# Editing an antibody Fv against NIF3

The target is NGG1p interacting factor 3 protein (NIF3) from Actinomycetes.

Target sequence: MTSARPDAPGSEGSRPLAPDASPPGRPTRSSGPLDVLVFYSPVEATETVLAAVFAAGAGAIGDYTECAWLVEGSGRFRPGSGARPAIGQVGELEELPEHRVEVVLPRHRRREVVAALRAAHPYEEPAFHVLETADIDPA

Starting heavy (HC) and light (LC) chains, each numbered sequentially: VH: EVQLVESGGGLVQPGGSLRLSCAASGYTFSIYAIHWVRQAPGKGLEWVARVFTLSGSTSYNQKFKGRFTLSVDNSKNTAYLQMNSLRAEDTAVYYCARTHLQWWGQGTLVTVSS VL: DIQMTQSPSSLSASVGDRVTITCRSSQSLEDVNGISLLHWYQQKPGKAPKLLIYTTIILQSGVPSRFSGSGSGTDFTLTISSLQPEDFATYFCSQNLGGSVTFGQGTKVEIK

In silico complex, binder last:
């Protein structure tokens, strides 16, 4: 039967394999490792960017879709002499309202989700990073 | 709906000048870049320049060294391409397009001819 | 400048055919995150180009699923799995790594 732990994604297999350190009992490929996408968006564009990354496979947690965390804040930076800034001028401190957004995604979809972010974001070089989550229970 | 409308094309003599306009509507102008792309008759696409509308920061195809200047007026949601010292080989349809070259105007024809 | 070379320059095909167009860049188009900044456009006579695919693989809204993109680094492919009458057009690849843009020379797809 299923199961593995009650909180495991739908998967099955029952027998541990000694040469493979992976625990058996969970056909967990659908639940594989997770990443967190963190991106920064002008407040006017956030819904458009979220829609794109969700369509690329981000934001699903169990049966919930379109999951994200966001907070409005102030982006702040000073472009250096080698920069070609989309916002502000070289040497000037810039501050602007934006959302910081976090969205969970399956690691195997990282490339597609980041490509979707770049396609939908109003900036040609948007600020973002991808965080890998650690295994909580390394055997 | 996103719309970009170019204007200002026409016939001009070699050595002359022309200013093209790109009027934008249906979106927040200041958070997207504007690009200019041209296409000579029967030829392919050639990128001319890009402006980040909020900062005014520009980038140019080196081919146009100092002859073309891109600017914006955020109060009018309009970008401008000032073209100077025009040559016959500058004859083309000039398009403006928004960030990612996803939304394009209809183009405006510039003809440089004696 | 990054040079973009498309192949073929033109092709003739019938409705229903699988069509493959390639684009090669003179240097890698991967950004620091491993995303290839290679894009595909369709242009019909007298019309502005239409973006089909952004960053190699992202199909734009309203673009039919018969279009797909693949590749990485310097070699990229646009595929039309079953050509339709409205697909007869000229196709361009482009890149925008480093803030400047270059286009391939175009590939004209004609009715056989």
């Amino acid at each position: 039967m299923t199961s593995a732990r009650p909180d495991a994604p739908g998967s099955e297999g029952s027998r541990p394999l000694a040469p493979d350190a992976s625990p058996p009992g969970r056909p967990t490929r659908s639940s594989g490792p997770l990443d967190v996408l963190v991106f920064y968006s002008p407040v006017e564009a956030t819904e458009t960017v979220l829609a794109a990354v969700f369509a690329a496979g981000a934001g699903a947690i169990g049966d919930y879709t379109e999951c994200a965390w966001l907070v409005e804040g102030s982006g702040r930076f000073r472009p250096g002499s080698g920069a070609r800034p989309a916002i502000g001028q070289v040497g000037e401190l810039e501050e602007l309202p934006e959302h910081r957004v976090e969205v969970v995604l399956p690691r195997h979809r990282r490339r597609e989700v980041v490509a979707a972010l770049r396609a939908a974001h109003p900036y040609e070089e948007p600020a973002f990073h991808v965080l890998e989550t650690a295994d909580i229970d390394p055997a | 709906e996103v719309q970009l409308v170019e204007s200002g094309g026409g016939l001009v003599q070699p050595g002359g000048s022309l200013r093209l306009s790109c009027a934008a509507s249906g979106y927040t102008f200041s958070i997207y870049a504007i690009h200019w792309v041209r296409q000579a008759p029967g030829k392919g696409l050639e990128w001319v320049a890009r402006v980040f509308t909020l900062s005014g920061s520009t980038s140019y195809n080196q081919k146009f060294k100092g002859r073309f200047t891109l600017s914006v007026d955020n109060s009018k949601n309009t970008a401008y391409l000032q073209m100077n010292s025009l040559r016959a080989e500058d004859t083309a349809v000039y398009y403006c397009a928004r960030t990612h070259l996803q939304w394009w105007g209809q183009g405006t024809l510039v003809t440089v001819s004696s | 400048d990054i040079q973009m070379t498309q192949s073929p320059s033109s092709l003739s095909a019938s409705v229903g055919d699988r069509v493959t167009i390639t684009c090669r860049s003179s240097q890698s188009l991967e950004d620091v995150n491993g995303i290839s900044l290679l894009h595909w456009y369709q242009q019909k006579p007298g019309k502005a180009p239409k973006l089909l695919i952004y960053t190699t693989i992202i199909l734009q809204s309203g673009v039919p699923s018969r279009f797909s993109g693949s590749g990485s680094g310097t070699d990229f492919t646009l595929t039309i799995s079953s050509l339709q009458p409205e697909d007869f057009a000229t196709y361009f690849c482009s890149q925008n790594l480093g803030g400047s843009v270059t286009f391939g020379q175009g590939t004209k797809v004609e009715i056989k």

All structures and binding outcomes here are computed, and none has been checked by experiment.

## HC T99->R, LC G34->Q

Problem: How is predicted binding affected by HC T99->R with LC G34->Q?

Solution: Negatively, by a wide margin. In CDR-H3, HC T99 hydrogen-bonds to the backbone of target P122 and touches E124. In CDR-L1, the backbone of LC G34 bonds to target R111. The mutant cannot be placed reliably, perhaps because these close approaches leave little room for long side chains.

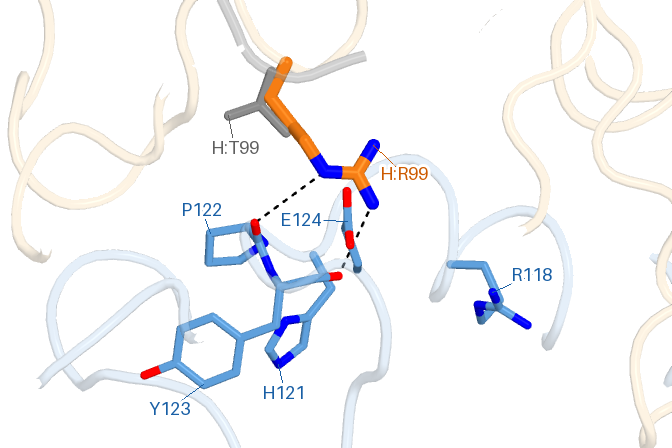
HC T99->R near target P122 and E124, with the old side chain gray, the new one orange and target residues blue. The close-ups each come from a single predicted structure, whose polar contacts are dashed; the text follows the consensus of the predictions, so the two can differ.

## LC L37->Y, LC I58->L

Problem: Before ordering LC L37->Y with LC I58->L, should we expect binding to suffer?

Solution: Yes, severely. LC L37 rests against target R118, and LC I58 in CDR-L2 covers the helical target residues E112, A115 and A116. The mutant has no dependable pose, so neither edit can be singled out.

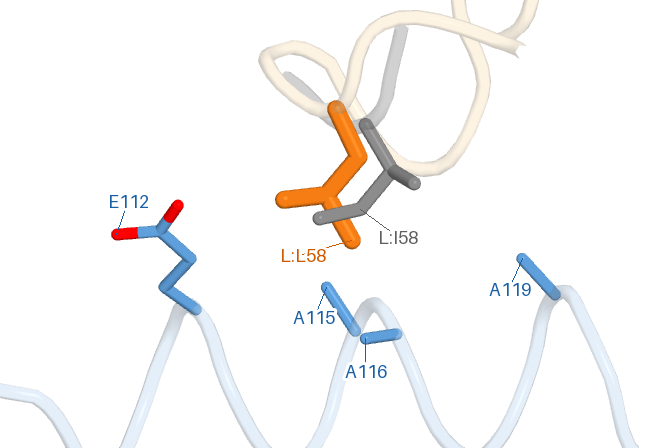
LC I58->L near target E112, A115 and A116, overlaid on the earlier design's pose.

## HC I31->Y, HC L54->W, LC D31->Q

Problem: Is the mutant with HC I31->Y, HC L54->W and LC D31->Q predicted to lose affinity?

Solution: Yes, a great deal. HC I31 touches target P42 and P122, HC L54 touches target I87, and LC D31 forms a salt bridge with target R118. The mutant's placement is uncertain, but added bulk and the lost charge pair are plausible causes.

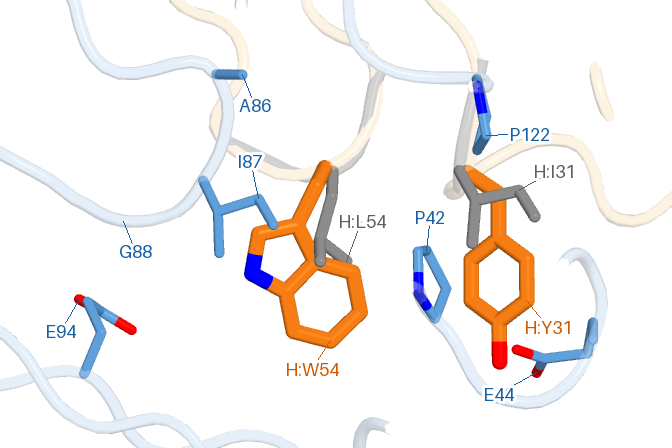
HC I31->Y and HC L54->W with target P42, I87 and P122, overlaid on the earlier design's pose.

## HC Y32->R, LC L37->W

Problem: With HC Y32->R and LC L37->W, is predicted binding stronger or weaker?

Solution: Much weaker, with no trustworthy pose. The edits remove the HC Y32 ring from target P122 and enlarge the residue beside target R118. Both aromatics tried at LC 37 appear in poor mutants, which may reflect limited space.

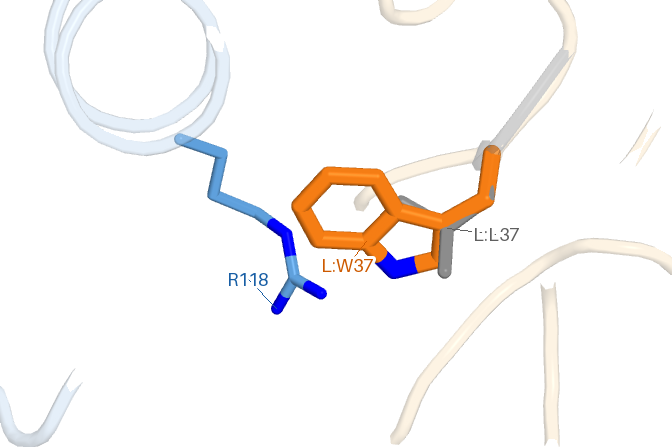
LC L37->W beside target R118, overlaid on the earlier design's pose.

## HC A33->Y, HC S57->T

Problem: Does HC A33->Y with HC S57->T help or hurt predicted binding?

Solution: It helps, and this mutant replaces the starting design as the current lead. In CDR-H1, alanine scarcely reaches target E124, whereas tyrosine lies against both Y123 and E124. HC F52 also gains contact with target Y123. HC 57 only grazes the target before and after, so the new aromatic packing is the likelier explanation.

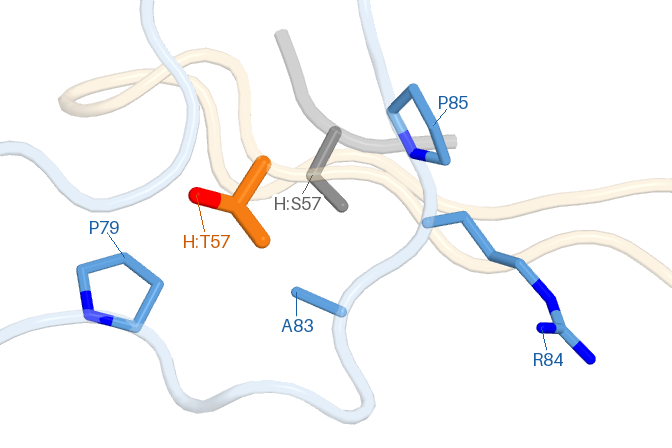
HC S57->T near target P79, A83, R84 and P85.

## HC I31->D, HC Y33->D

Problem: What do HC I31->D and HC Y33->D do to predicted binding?

Solution: They weaken it sharply. HC D31 keeps target P42 but loses P122 and sits near E44. HC D33 trades the tyrosine's packing for a place near target E124. Repulsion between acids probably outweighs the few contacts LC gains.

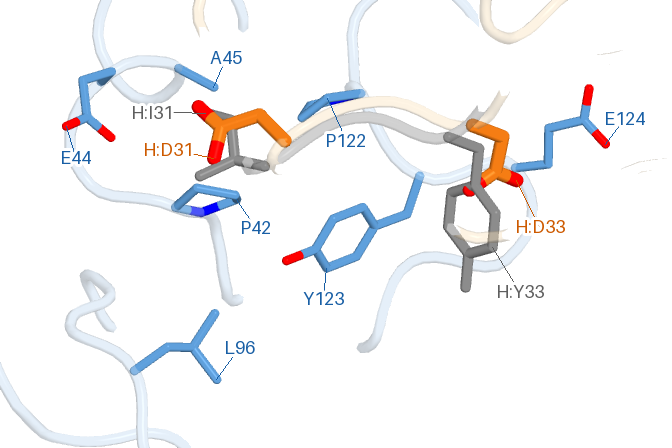
HC I31->D and HC Y33->D near target E44 and E124.

## HC I31->P, LC I57->A

Problem: Before ordering HC I31->P with LC I57->A, should we expect binding to suffer?

Solution: Yes. The proline keeps target P122 and exchanges P42 for E44 and A45, while the shortened LC 57 loses target E112. The pose shifts, making some new contacts but separating HC Y33 from target Y123 and breaking the HC T99 bond to target P122.

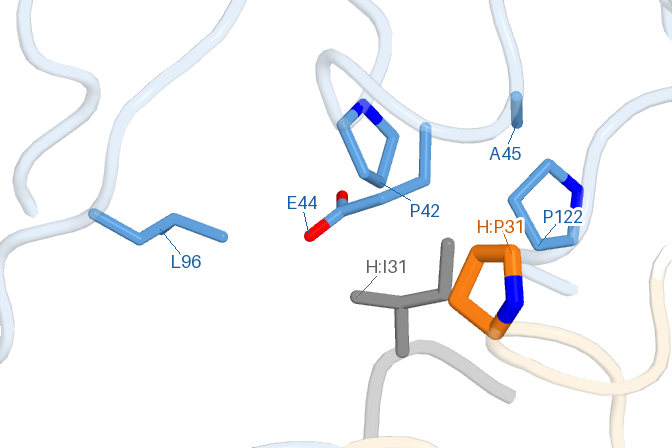
HC I31->P among target P42, E44, A45 and P122.

## HC H100->K, LC N33->L, LC I57->P

Problem: Is the mutant with HC H100->K, LC N33->L and LC I57->P predicted to lose affinity?

Solution: Yes, heavily. HC H100 in CDR-H3 hydrogen-bonds to the backbone of target R118 and H121, LC N33 touches target F128, and LC I57 touches target E112. No reliable pose emerges. Lysine may miss the histidine's bonds, or proline may distort CDR-L2.

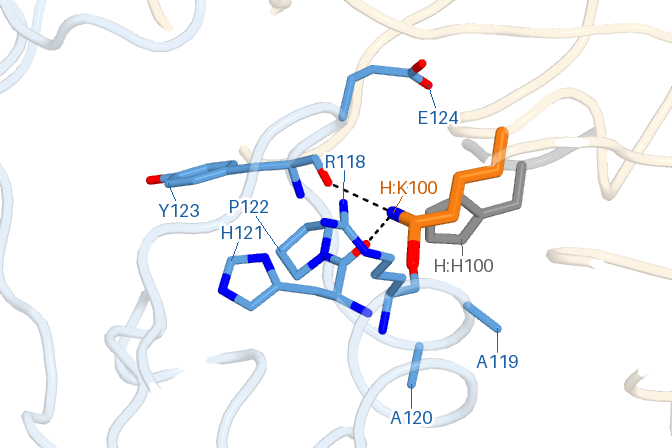
HC H100->K near target R118, H121 and E124.

## HC S55->H, HC H100->W, LC I58->R

Problem: With HC S55->H, HC H100->W and LC I58->R, is predicted binding stronger or weaker?

Solution: Far weaker. All three edits add bulk at existing contacts: HC 55 against target E94, HC 100 against target R118 and A119, and LC 58 against target A115 and A116. Crowding is plausible, though the pose is too uncertain to show it.

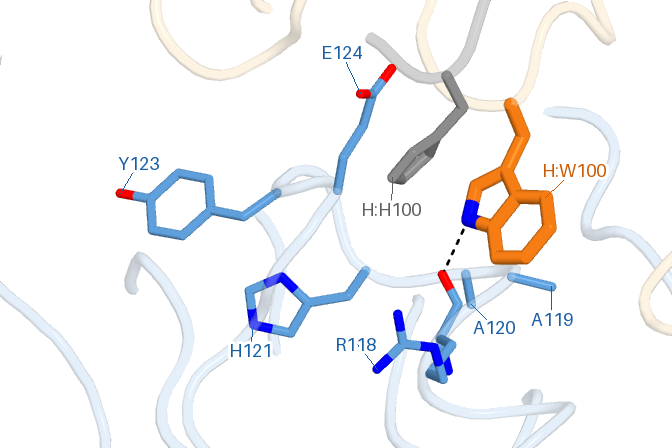
HC H100->W near target R118, A119 and H121.

## HC L54->I, HC G56->S, HC H100->Q

Problem: Do HC L54->I, HC G56->S and HC H100->Q help or hurt predicted binding?

Solution: Neither, so the current lead stays. Glutamine preserves the bonds to the target backbone at R118 and H121 and adds one at Y123, but loses E124. As the pose shifts, HC 54 moves from target L96 to F77, E94 and Y123, while HC S56 finds no lasting partner. Gains and losses seem to cancel.

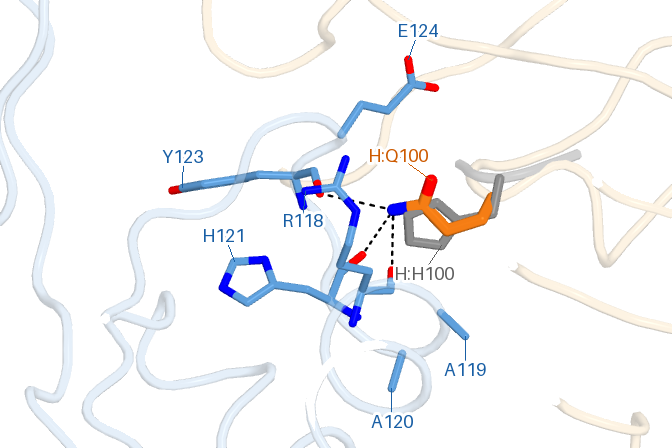
HC H100->Q near target R118, H121 and Y123.

## HC Y32->F, LC G99->A

Problem: How is predicted binding affected by HC Y32->F with LC G99->A?

Solution: Negatively. Phenylalanine still meets target P122, and LC 99 in CDR-L3 loses only a faint contact with target E125. Target E124 loses its packing with HC T99 but gains a hydrogen bond from LC N96. These small changes do not clearly explain the decline.

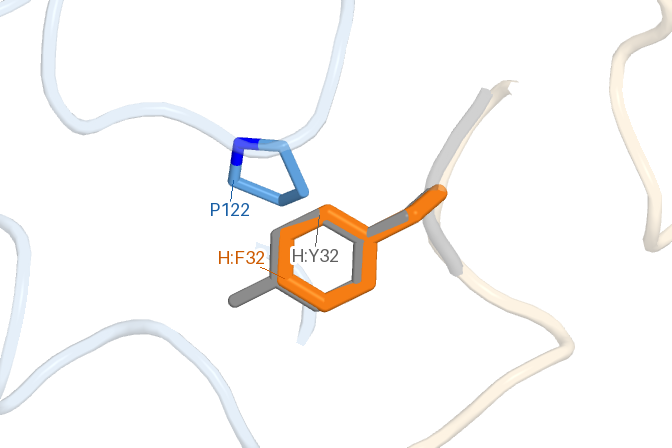
HC Y32->F beside target P122.

## HC S55->A, HC H100->N

Problem: Before ordering HC S55->A with HC H100->N, should we expect binding to suffer?

Solution: No, it is predicted to improve, and this mutant becomes the current lead. In CDR-H2, alanine keeps target E94 and adds P79, a natural partner for a methyl group. HC N100 bonds to the target backbone at R118 and A119 rather than R118 and H121, and its own backbone still bonds to target E124. A compact polar group seems to suit this site, though either edit could supply the gain.

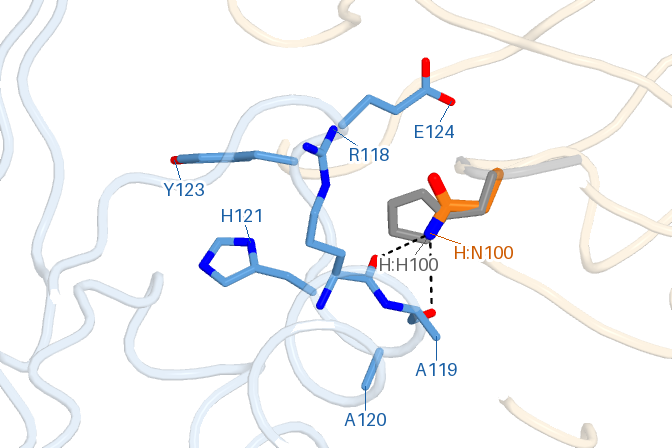
HC H100->N near target R118, A119 and E124.

## HC F52->L, LC G34->R

Problem: Is the mutant with HC F52->L and LC G34->R predicted to lose affinity?

Solution: Yes. HC F52 spans target F77 and Y123, whereas leucine reaches only Y123. LC R34 loses the backbone bond to target R111, possibly because the two arginines repel. The pose shifts, and HC A55 leaves target E94.

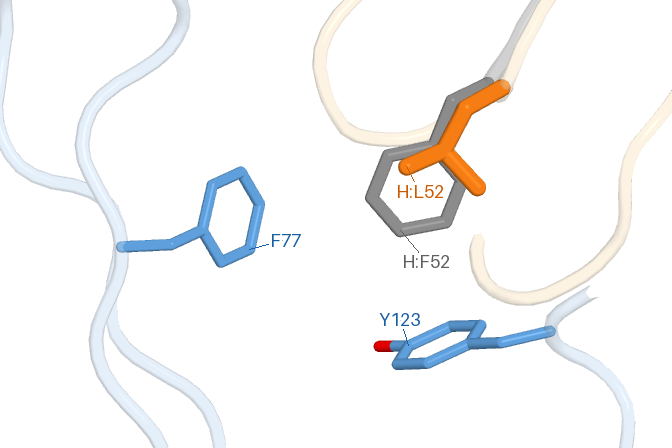
HC F52->L beside target F77 and Y123.

## LC I35->L, LC I57->F, LC I58->G

Problem: With LC I35->L, LC I57->F and LC I58->G, is predicted binding stronger or weaker?

Solution: Stronger, making this mutant the current lead. LC L35 adds target A115 to R111 and V114, and LC F57 extends from target E112 to R111 and A115. Glycine gives up target A115 and A116, but framework residue LC Y54 takes them over while leaving R118. Together, the edits appear to cover the helix better.

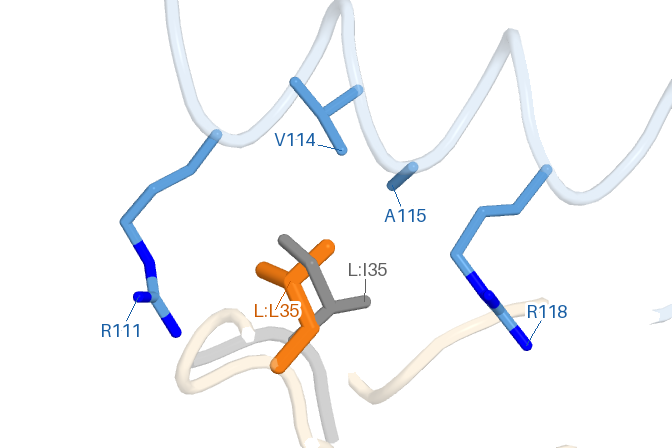
LC I35->L beside target R111, V114 and A115.

## HC Y33->E, LC G34->A

Problem: Does HC Y33->E with LC G34->A help or hurt predicted binding?

Solution: It hurts. Glutamate bonds to the backbone of target E124, but loses Y123 and brings two negative charges together. LC A34 keeps the bond to target R111, so HC 33 is the likelier cause.

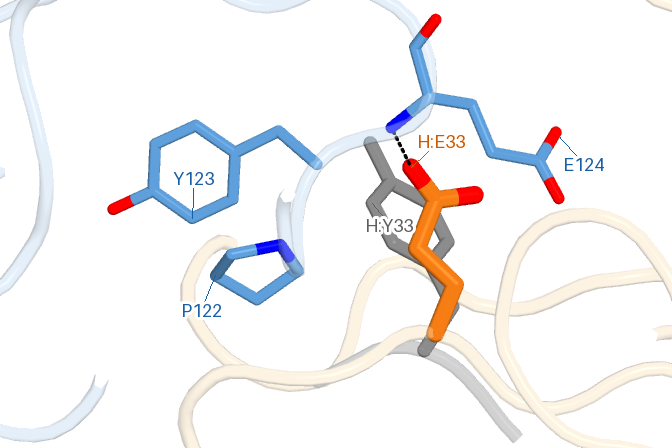
HC Y33->E near target Y123 and E124.

## What the target wants

The best design carries HC A33->Y, S55->A, S57->T and H100->N, plus LC I35->L, I57->F and I58->G. It has a confidently modelled interface and far better predicted binding than the start.

Final sequences: VH: EVQLVESGGGLVQPGGSLRLSCAASGYTFSIYYIHWVRQAPGKGLEWVARVFTLAGTTSYNQKFKGRFTLSVDNSKNTAYLQMNSLRAEDTAVYYCARTNLQWWGQGTLVTVSS VL: DIQMTQSPSSLSASVGDRVTITCRSSQSLEDVNGLSLLHWYQQKPGKAPKLLIYTTFGLQSGVPSRFSGSGSGTDFTLTISSLQPEDFATYFCSQNLGGSVTFGQGTKVEIK

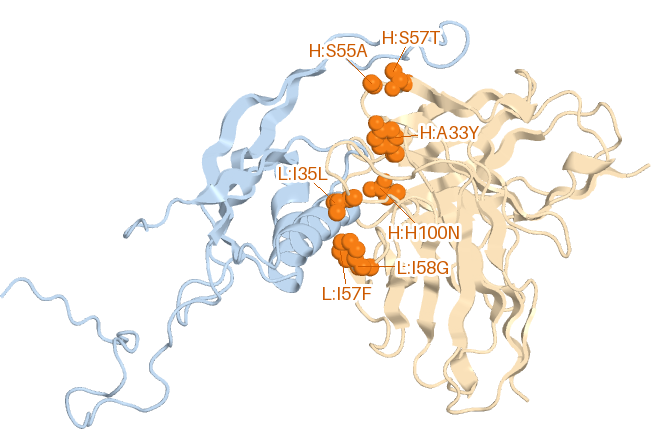
The final complex, with the target pale blue, the binder pale orange and side chains that differ from the start as orange spheres.

Because every mutant combines edits, preferences at single positions are inferences. Around the target's P122 to E124 loop, the predictions favor HC I31 and Y32 against the proline, and aromatic rings at HC 33 and 52 against Y123. Target E124 takes a hydrogen bond from HC H35 and a salt bridge from HC R50. Compact polar residues at HC 99 and 100 bond to the target backbone, while a small HC 55 fits beside target P79.

Along the target helix, the predictions favor hydrophobic cover from LC L35, Y54 and F57, glycine at LC 34, and LC D31 paired with target R118. They argue against acids at HC 31 and 33, aromatics at LC 37, and long or bulky replacements such as HC R99, K100 and W100.